# Fitting a minibinder to a DUF1465 family protein

This site on a bacterial DUF1465 family protein poses a mixed chemical problem: its helices present leucines and methionines among polar and charged side chains, with loops alongside. A 63-residue minibinder must cover the greasy parts while accommodating their polar neighbors.

Target sequence: MPDNIPTTADATLDRAYEEAMEMLIDARDFAKEQREASSQLESDQRLRLSQYTMQVTARLTQIMAWLMANKAVATGELPPETLADDTYALPETGSIAGEDAEWLEKEQADRDIIPDRLSNLMDRSRALYQRISRLDQQARKAG

Starting binder: MTPEEFLRVLAEIVDPLSDQLTEEEKEAFRRPARRALRIKSLVGFPGDDGVERVVRRIAELAS

Predicted structure:
Amino acid sequence: MPDNIPTTADATLDRAYEEAMEMLIDARDFAKEQREASSQLESDQRLRLSQYTMQVTARLTQIMAWLMANKAVATGELPPETLADDTYALPETGSIAGEDAEWLEKEQADRDIIPDRLSNLMDRSRALYQRISRLDQQARKAG
Amino acid sequence: MTPEEFLRVLAEIVDPLSDQLTEEEKEAFRRPARRALRIKSLVGFPGDDGVERVVRRIAELAS
Repeated sequence: MPDNIPTTADATLDRAYEEAMEMLIDARDFAKEQREASSQLESDQRLRLSQYTMQVTARLTQIMAWLMANKAVATGELPPETLADDTYALPETGSIAGEDAEWLEKEQADRDIIPDRLSNLMDRSRALYQRISRLDQQARKAG
Repeated sequence: MTPEEFLRVLAEIVDPLSDQLTEEEKEAFRRPARRALRIKSLVGFPGDDGVERVVRRIAELAS
């Protein structure tokens, strides 16, 4: 049955969900390939690459949890007051949000050892996180 | 596209790296893992044994 109601917000959430899932799958494949190929990096460099991989993963996990909760409310599976609980809010600060100057300096210093694929995931996940954070702030201000 | 698939992919990334996690990284996973568990419980997405192991594994990162 076709949906006659405009669902611009639903389409936005659906696109974000697809993008986040795509990035997570890519991160999983990258981490596996890196682990199998890593033999010449010093232990400190391996640790730092692992930290960046985990940061991407943490961002996507936060994004996906937010999207799942918001979609469940939109479909009527959860009551709207669920979203008022701050446990569903995205953190606006810190390294996850991409607002930590110390972390950003660390990223820039490590640019030479970060493979392009991981660098892309770091940038894309940060951008998506910030987009979802803006949607979260708008939703909370309206309520 | 399901929460189950998401949790499976997440576990495949986290499990090999779990002993390298900082406290900040562990906390970053605890919050969304608790949300996913809550959503799965409330919405009634039946998990297979694999999904339950993944969810338990992510929660253990908090320990």

All structures and binding effects here are computed predictions, not laboratory measurements. Each trial mutates the baseline, the best design so far. Residues belong to the binder unless marked as the target's.

## Trial 1: R35Q/R38K

Problem: R35 touches target A65 and Y88 and hydrogen-bonds to the target T87 backbone; R38 hydrogen-bonds to target Y88. What does replacing both arginines do?

Solution: The pair is predicted to be harmless, but is not kept. K38 only grazes the target, while Q35 preserves the backbone bond, which apparently needs no charge.

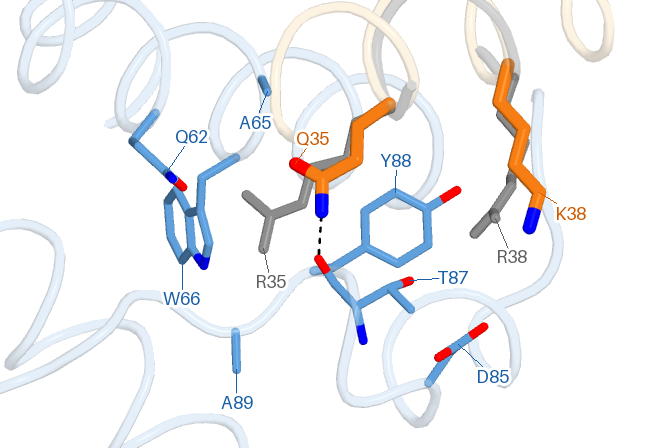
R35Q/R38K near target T87 and Y88, with old side chains gray, new ones orange and target residues blue. In every panel, a dashed line is a polar contact in that particular model; the text counts only contacts that most of the models share.

## Trial 2: V9L/L17A/R35K

Problem: V9 meets target L24, I25 and R28, L17 meets target S50 and M54, and R35 bonds to target T87. How do resized hydrophobic groups and a lysine fare?

Solution: Predicted binding is about level, so the baseline stays. K35 keeps the bond, and L9 reaches target M21, perhaps offsetting A17's lost contact with target S50.

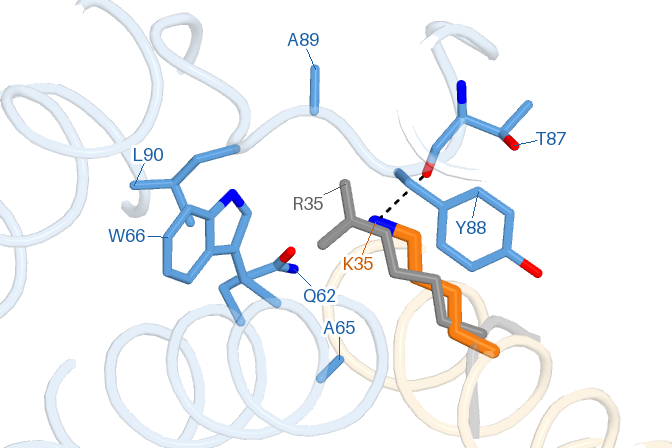
R35K beside target A65, T87 and Y88.

## Trial 3: L10F/R35E

Problem: L10 grazes target T57 and T61, and R35 bonds to the target backbone. What follows from a ring and a reversed charge?

Solution: The result is a predicted loss, and both are dropped. No reliable pose emerges. Glutamate cannot donate arginine's hydrogen bond, but crowding by F10 could also be responsible.

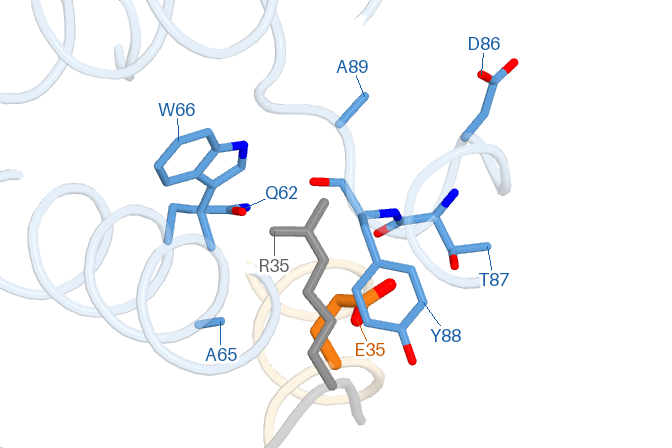
R35E overlaid on the baseline pose near target T87 and Y88.

## Trial 4: E25T/P32H

Problem: E25 has no lasting target contact, while P32 rests against target T61 and Q62. Do threonine and histidine suit these places?

Solution: The pair is predicted to impair binding and is discarded. The placement is uncertain, though histidine may be too bulky for proline's spot.

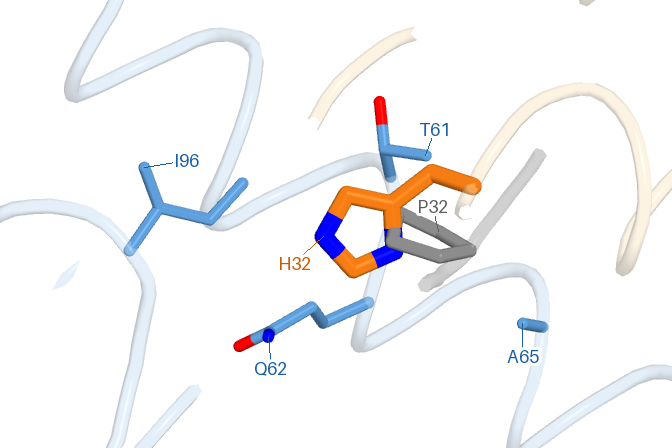
P32H near target T61 and Q62.

## Trial 5: I13E/L17I

Problem: In the first helix, I13 nestles among target L24, A27, R28 and T57, and L17 touches target S50 and M54. What do an acid and a shifted branch do?

Solution: The variant is predicted to bind more weakly and is set aside. Its contacts are unresolved; burying a charge at position 13 is a plausible cause.

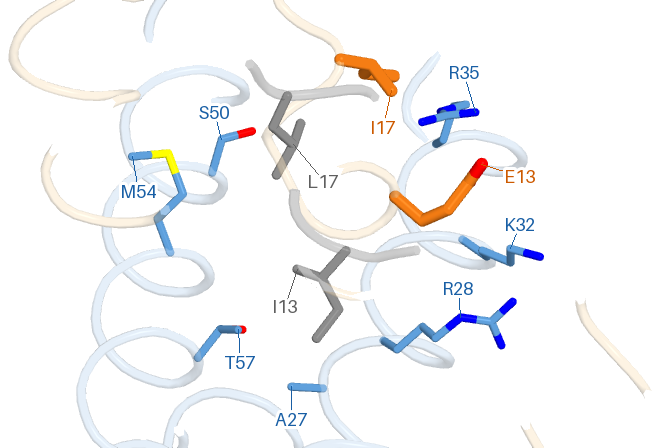
I13E/L17I near target A27, R28, M54 and T57.

## Trial 6: I13E

Problem: I13 touches both nonpolar target L24 and positive target R28. What does glutamate do alone?

Solution: It is predicted to be harmful by itself, so I13 stays. There is no dependable pose, but losing hydrophobic packing probably outweighs any attraction to the arginine.

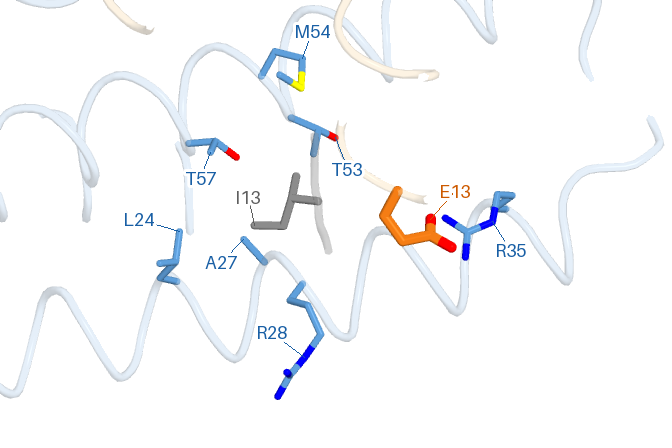
I13E overlaid on the baseline pose among target L24, A27, R28 and T57.

## Trial 7: V9T/P16G/F29L

Problem: V9 lies against target L24, I25 and R28, P16 against target R35, and F29 against target M54, T57 and A58. What if the first turns polar and the others shrink?

Solution: Predicted binding hardly moves, and the baseline stands. T9 adds target M21, G16 nearly loses contact, and L29 still covers target M54 and T57, suggesting that a ring is optional there.

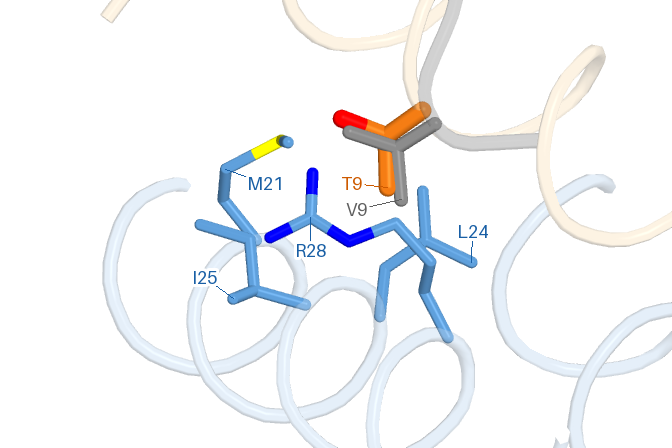
V9T beside target M21, L24, I25 and R28.

## Trial 8: A28P

Problem: A28, in the second helix, only brushes target A58, Q62 and I96. What does proline do here?

Solution: It is predicted to be helpful and joins the baseline. P28 itself scarcely reaches target I96, but T2 gains a backbone hydrogen bond with target Y17, and F6 adds target M21 and L60, while some other contacts lapse. Proline's restricted backbone may adjust how the helices sit.

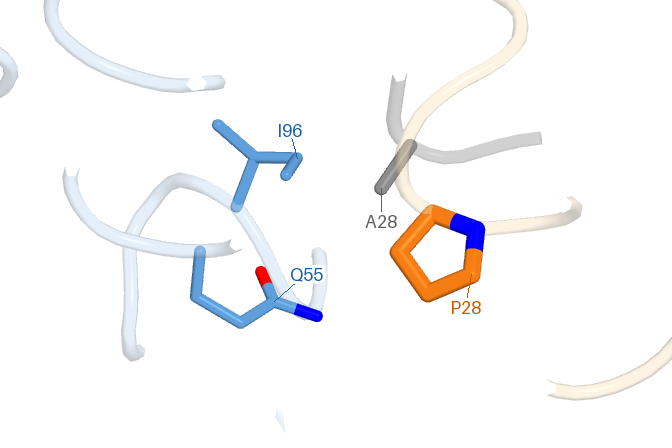
A28P near target Q55 and I96, with the old binder overlaid on the new pose.

## Trial 9: E25S

Problem: E25 now leans on target L47. Does a short, neutral serine make a difference?

Solution: The mutation is predicted to be harmless and is not retained. S25 merely skims target Q51, so glutamate's packing seems dispensable.

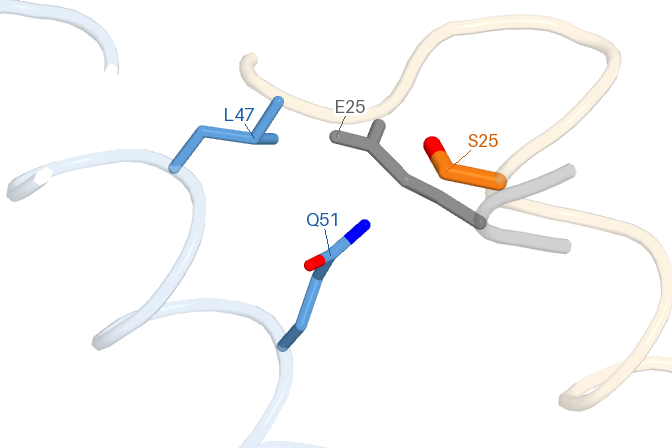
E25S near target L47 and Q51.

## Trial 10: E12R/R38Y

Problem: E12 forms a salt bridge with target R28, and R38 lies along target T87 and Y88. How do a charge reversal and a tyrosine fare?

Solution: They bring a large predicted loss and are rejected. No trustworthy pose results. Repulsion between R12 and target R28 is likely, although Y38 may contribute.

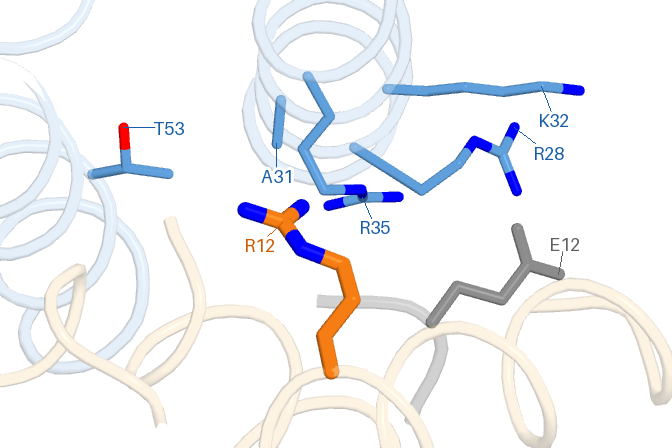
E12R overlaid on the baseline pose near target R28 and K32.

## Trial 11: F6N/R31Y/R38K

Problem: F6 sits among target M21, L24, L60, T61 and M64. R31 bonds to the target D86 backbone, and R38 touches target T87 and Y88. What does replacing all three do?

Solution: The variant is predicted to bind far more weakly, leaving the baseline unchanged. Its pose is uncertain, but polar asparagine in a greasy patch is a natural suspect, as is removing R31's hydrogen bond.

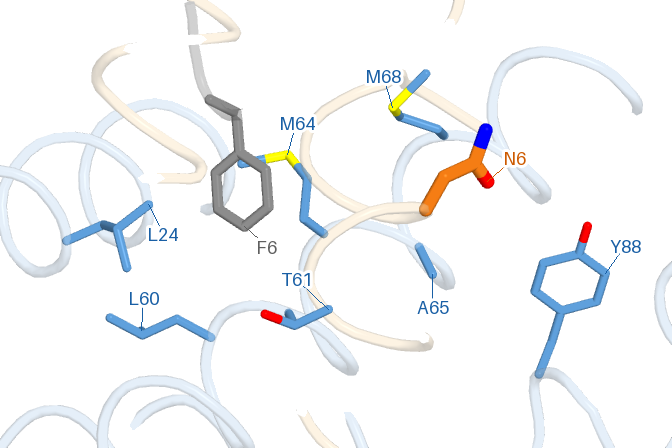
F6N overlaid on the baseline pose among target L24, T61 and M64.

## Trial 12: R35A/L42E

Problem: R35 now bonds to the backbone of target D86, T87 and A89, while L42 touches target M68, A69 and L78. What comes of trimming one and charging the other?

Solution: A large predicted gain makes this the baseline. A35 rests on target Y88, and E42 hydrogen-bonds to that tyrosine while still touching target L78. Alanine may let the target loop settle as glutamate secures it, but neither mutation is tested alone.

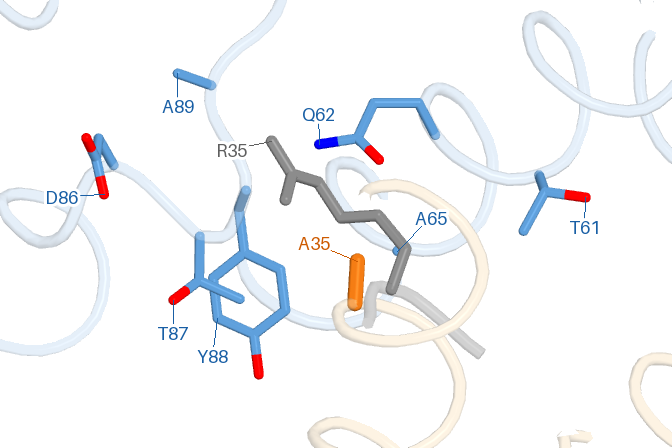
R35A near target D86, T87, Y88 and A89.

## Trial 13: E5D/A35L

Problem: E5 touches target M21, and A35 touches target Y88. What if the first shortens and the second grows?

Solution: The pair is predicted to be very harmful and is dropped. D5 nearly loses target M21, while L35 adds target A65 and T87, and several contacts elsewhere disappear. Leucine may nudge the binder out of position, though the contacts do not clearly explain so large a loss.

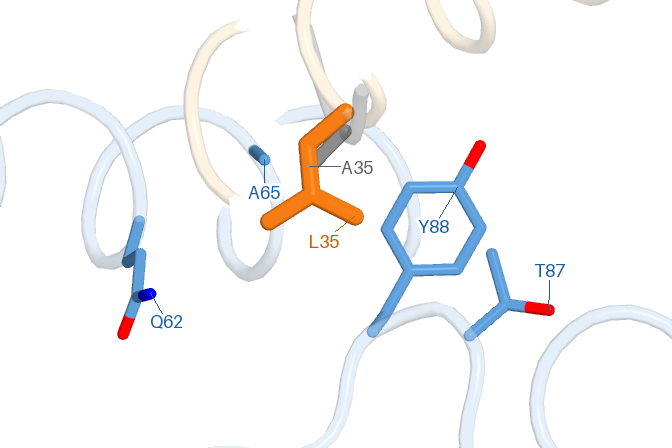
A35L beside target A65, T87 and Y88.

## Trial 14: E12K/R38M

Problem: E12 pairs with target R28, while R38 now pairs with target D85 and hydrogen-bonds to target T87. How do lysine and methionine compare?

Solution: They are predicted to impair binding and are not kept. Both preserve the packing, but the salt bridges and hydrogen bond vanish, suggesting that polar pairing matters at one or both positions.

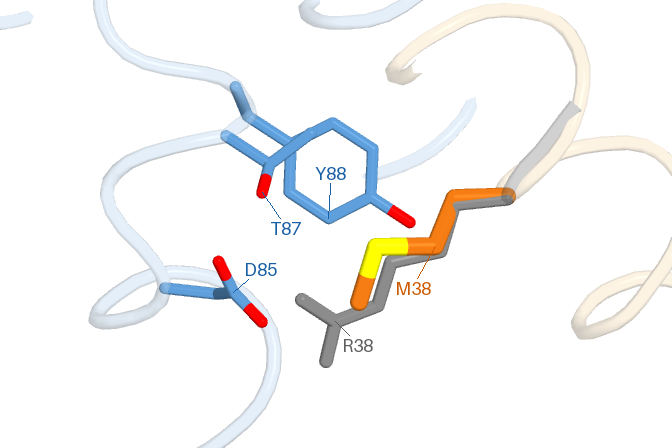
R38M against target D85, T87 and Y88.

## Trial 15: V9W/F29S

Problem: V9 contacts target L24, I25 and R28; F29 covers target M54, A58 and T61. What happens when aromatic bulk moves between helices?

Solution: Predicted binding is much weaker, and the baseline holds. Without a credible pose, the cause is open: tryptophan may crowd its neighbors, or serine may leave nonpolar surface uncovered.

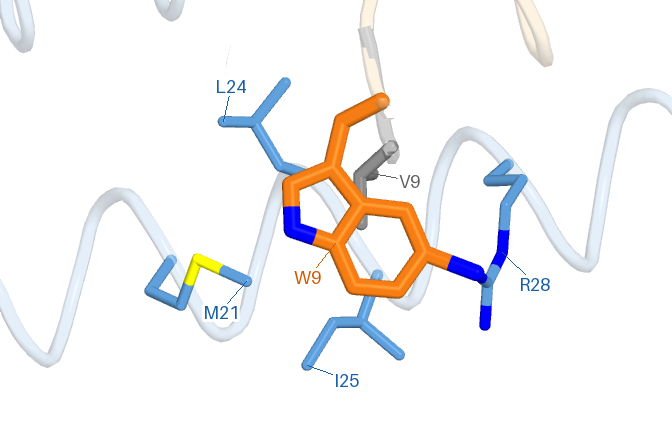
V9W near target M21, L24, I25 and R28.

## Trial 16: Q20E/E25D

Problem: Q20 hydrogen-bonds to target S50, and E25 to target Q51. Do an added charge and a shorter acid matter?

Solution: The pair is predicted to be harmless, and the baseline remains. Both bonds persist, probably because the new carboxylates can still accept them.

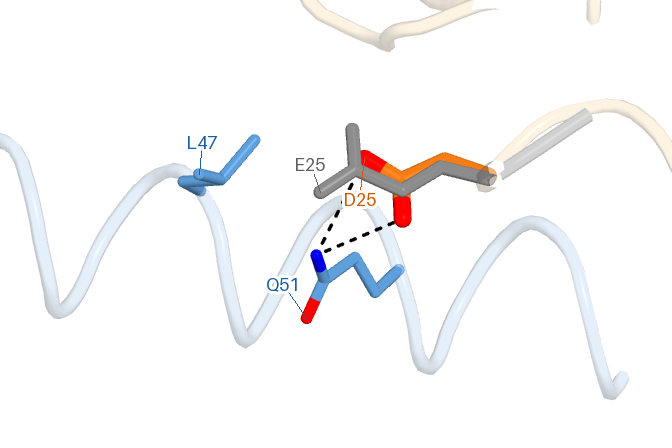
E25D beside target L47 and Q51.

## Trial 17: P28D/F29K/R31E

Problem: P28 touches target S95, F29 covers target M54, A58 and T61, and R31 bonds to the target D86 backbone. How does this stretch take new charges?

Solution: The predicted loss is large, and none is retained. D28 and E31 make no lasting contact, and K29 only grazes target M54. Lost hydrophobic cover, hydrogen bonding and proline rigidity could each contribute.

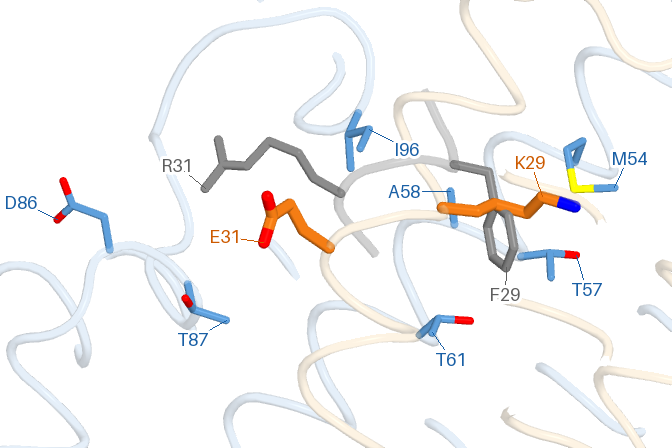
F29K/R31E near target M54, A58, T61 and D86.

## Trial 18: T2N/E25D/L61F

Problem: T2 now only brushes target Y17 and M68, E25 bonds to target Q51, and L61, in the third helix, has no stable target contact. What do these replacements do?

Solution: Together they are predicted to improve binding and enter the baseline. N2 makes a backbone hydrogen bond with target Y17, F61 reaches target M54, and M1 adds target L13, L67 and M68. D25 keeps its bond and appeared neutral in trial 16, so the other mutations seem likelier contributors.

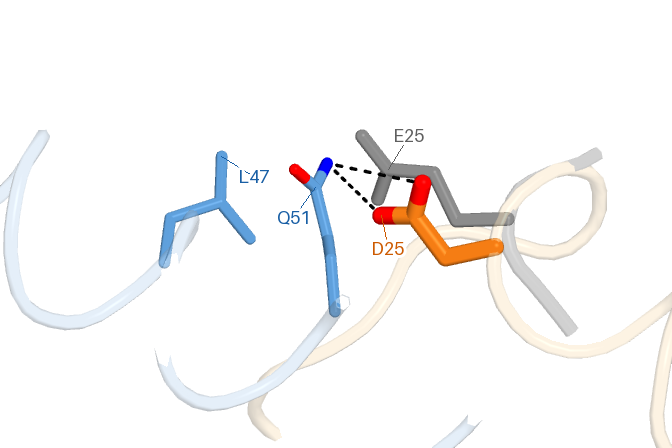
E25D with target L47 and Q51.

## Trial 19: E5R/F6L

Problem: E5 touches target M21, and F6 meets target L24, T61, M64 and M68. What do a reversed charge and a smaller hydrophobic group do?

Solution: The variant is predicted to bind more tightly and becomes the baseline. R5 keeps target M21, L6 keeps target M64 and M68, L10 picks up target L24 and T61, and E12 adds a salt bridge to target K32. Leucine may let the helix reseat, though arginine's share is unknown.

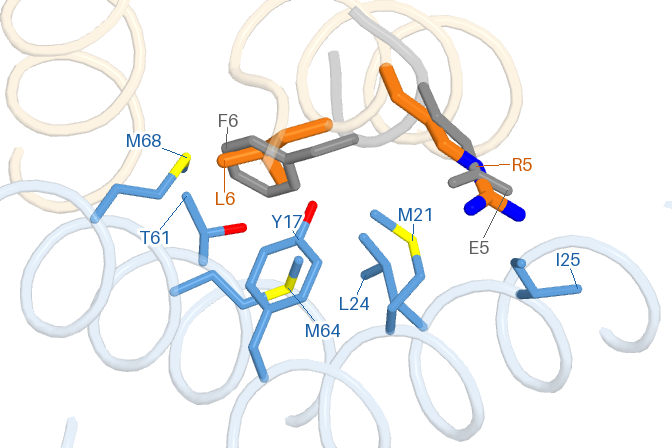
E5R/F6L near target M21, L24, M64 and M68.

## What the target wants

The best design carries T2N/E5R/F6L/E25D/A28P/R35A/L42E/L61F and is predicted to bind far more tightly than the start, with a confidently modelled interface.

Final sequence: MNPERLLRVLAEIVDPLSDQLTEEDKEPFRRPARAALRIKSEVGFPGDDGVERVVRRIAEFAS

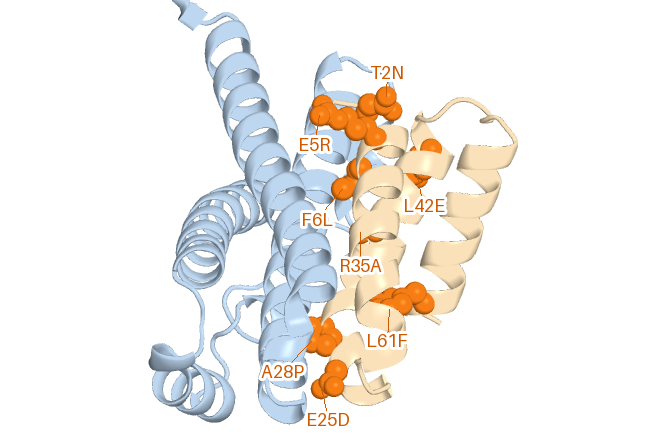
The final complex, with the target pale blue, the binder pale orange and mutated side chains as orange spheres.

The predictions favor a nonpolar center, with positions 6, 10, 13, 17 and 29 covering the surface around target L24, M54, T57, T61 and M64, and F61 alongside. Leucine appears sufficient at 6 and 29, and a modest side chain suits 9. Proline is favored at 28, and alanine at 35 together with glutamate at 42, both facing target Y88.

Around that center, the predictions favor an acid at 12 for target R28 and K32, arginine at 38 for target D85, and hydrogen-bonding groups at 20, 25 and 31. They disfavor glutamate at 13. Less certainly, because these mutations come in combinations, they also disfavor polar residues at 6 and 29, positive charge at 12, bulky rings at 9, 10 and 32, and leucine or glutamate at 35.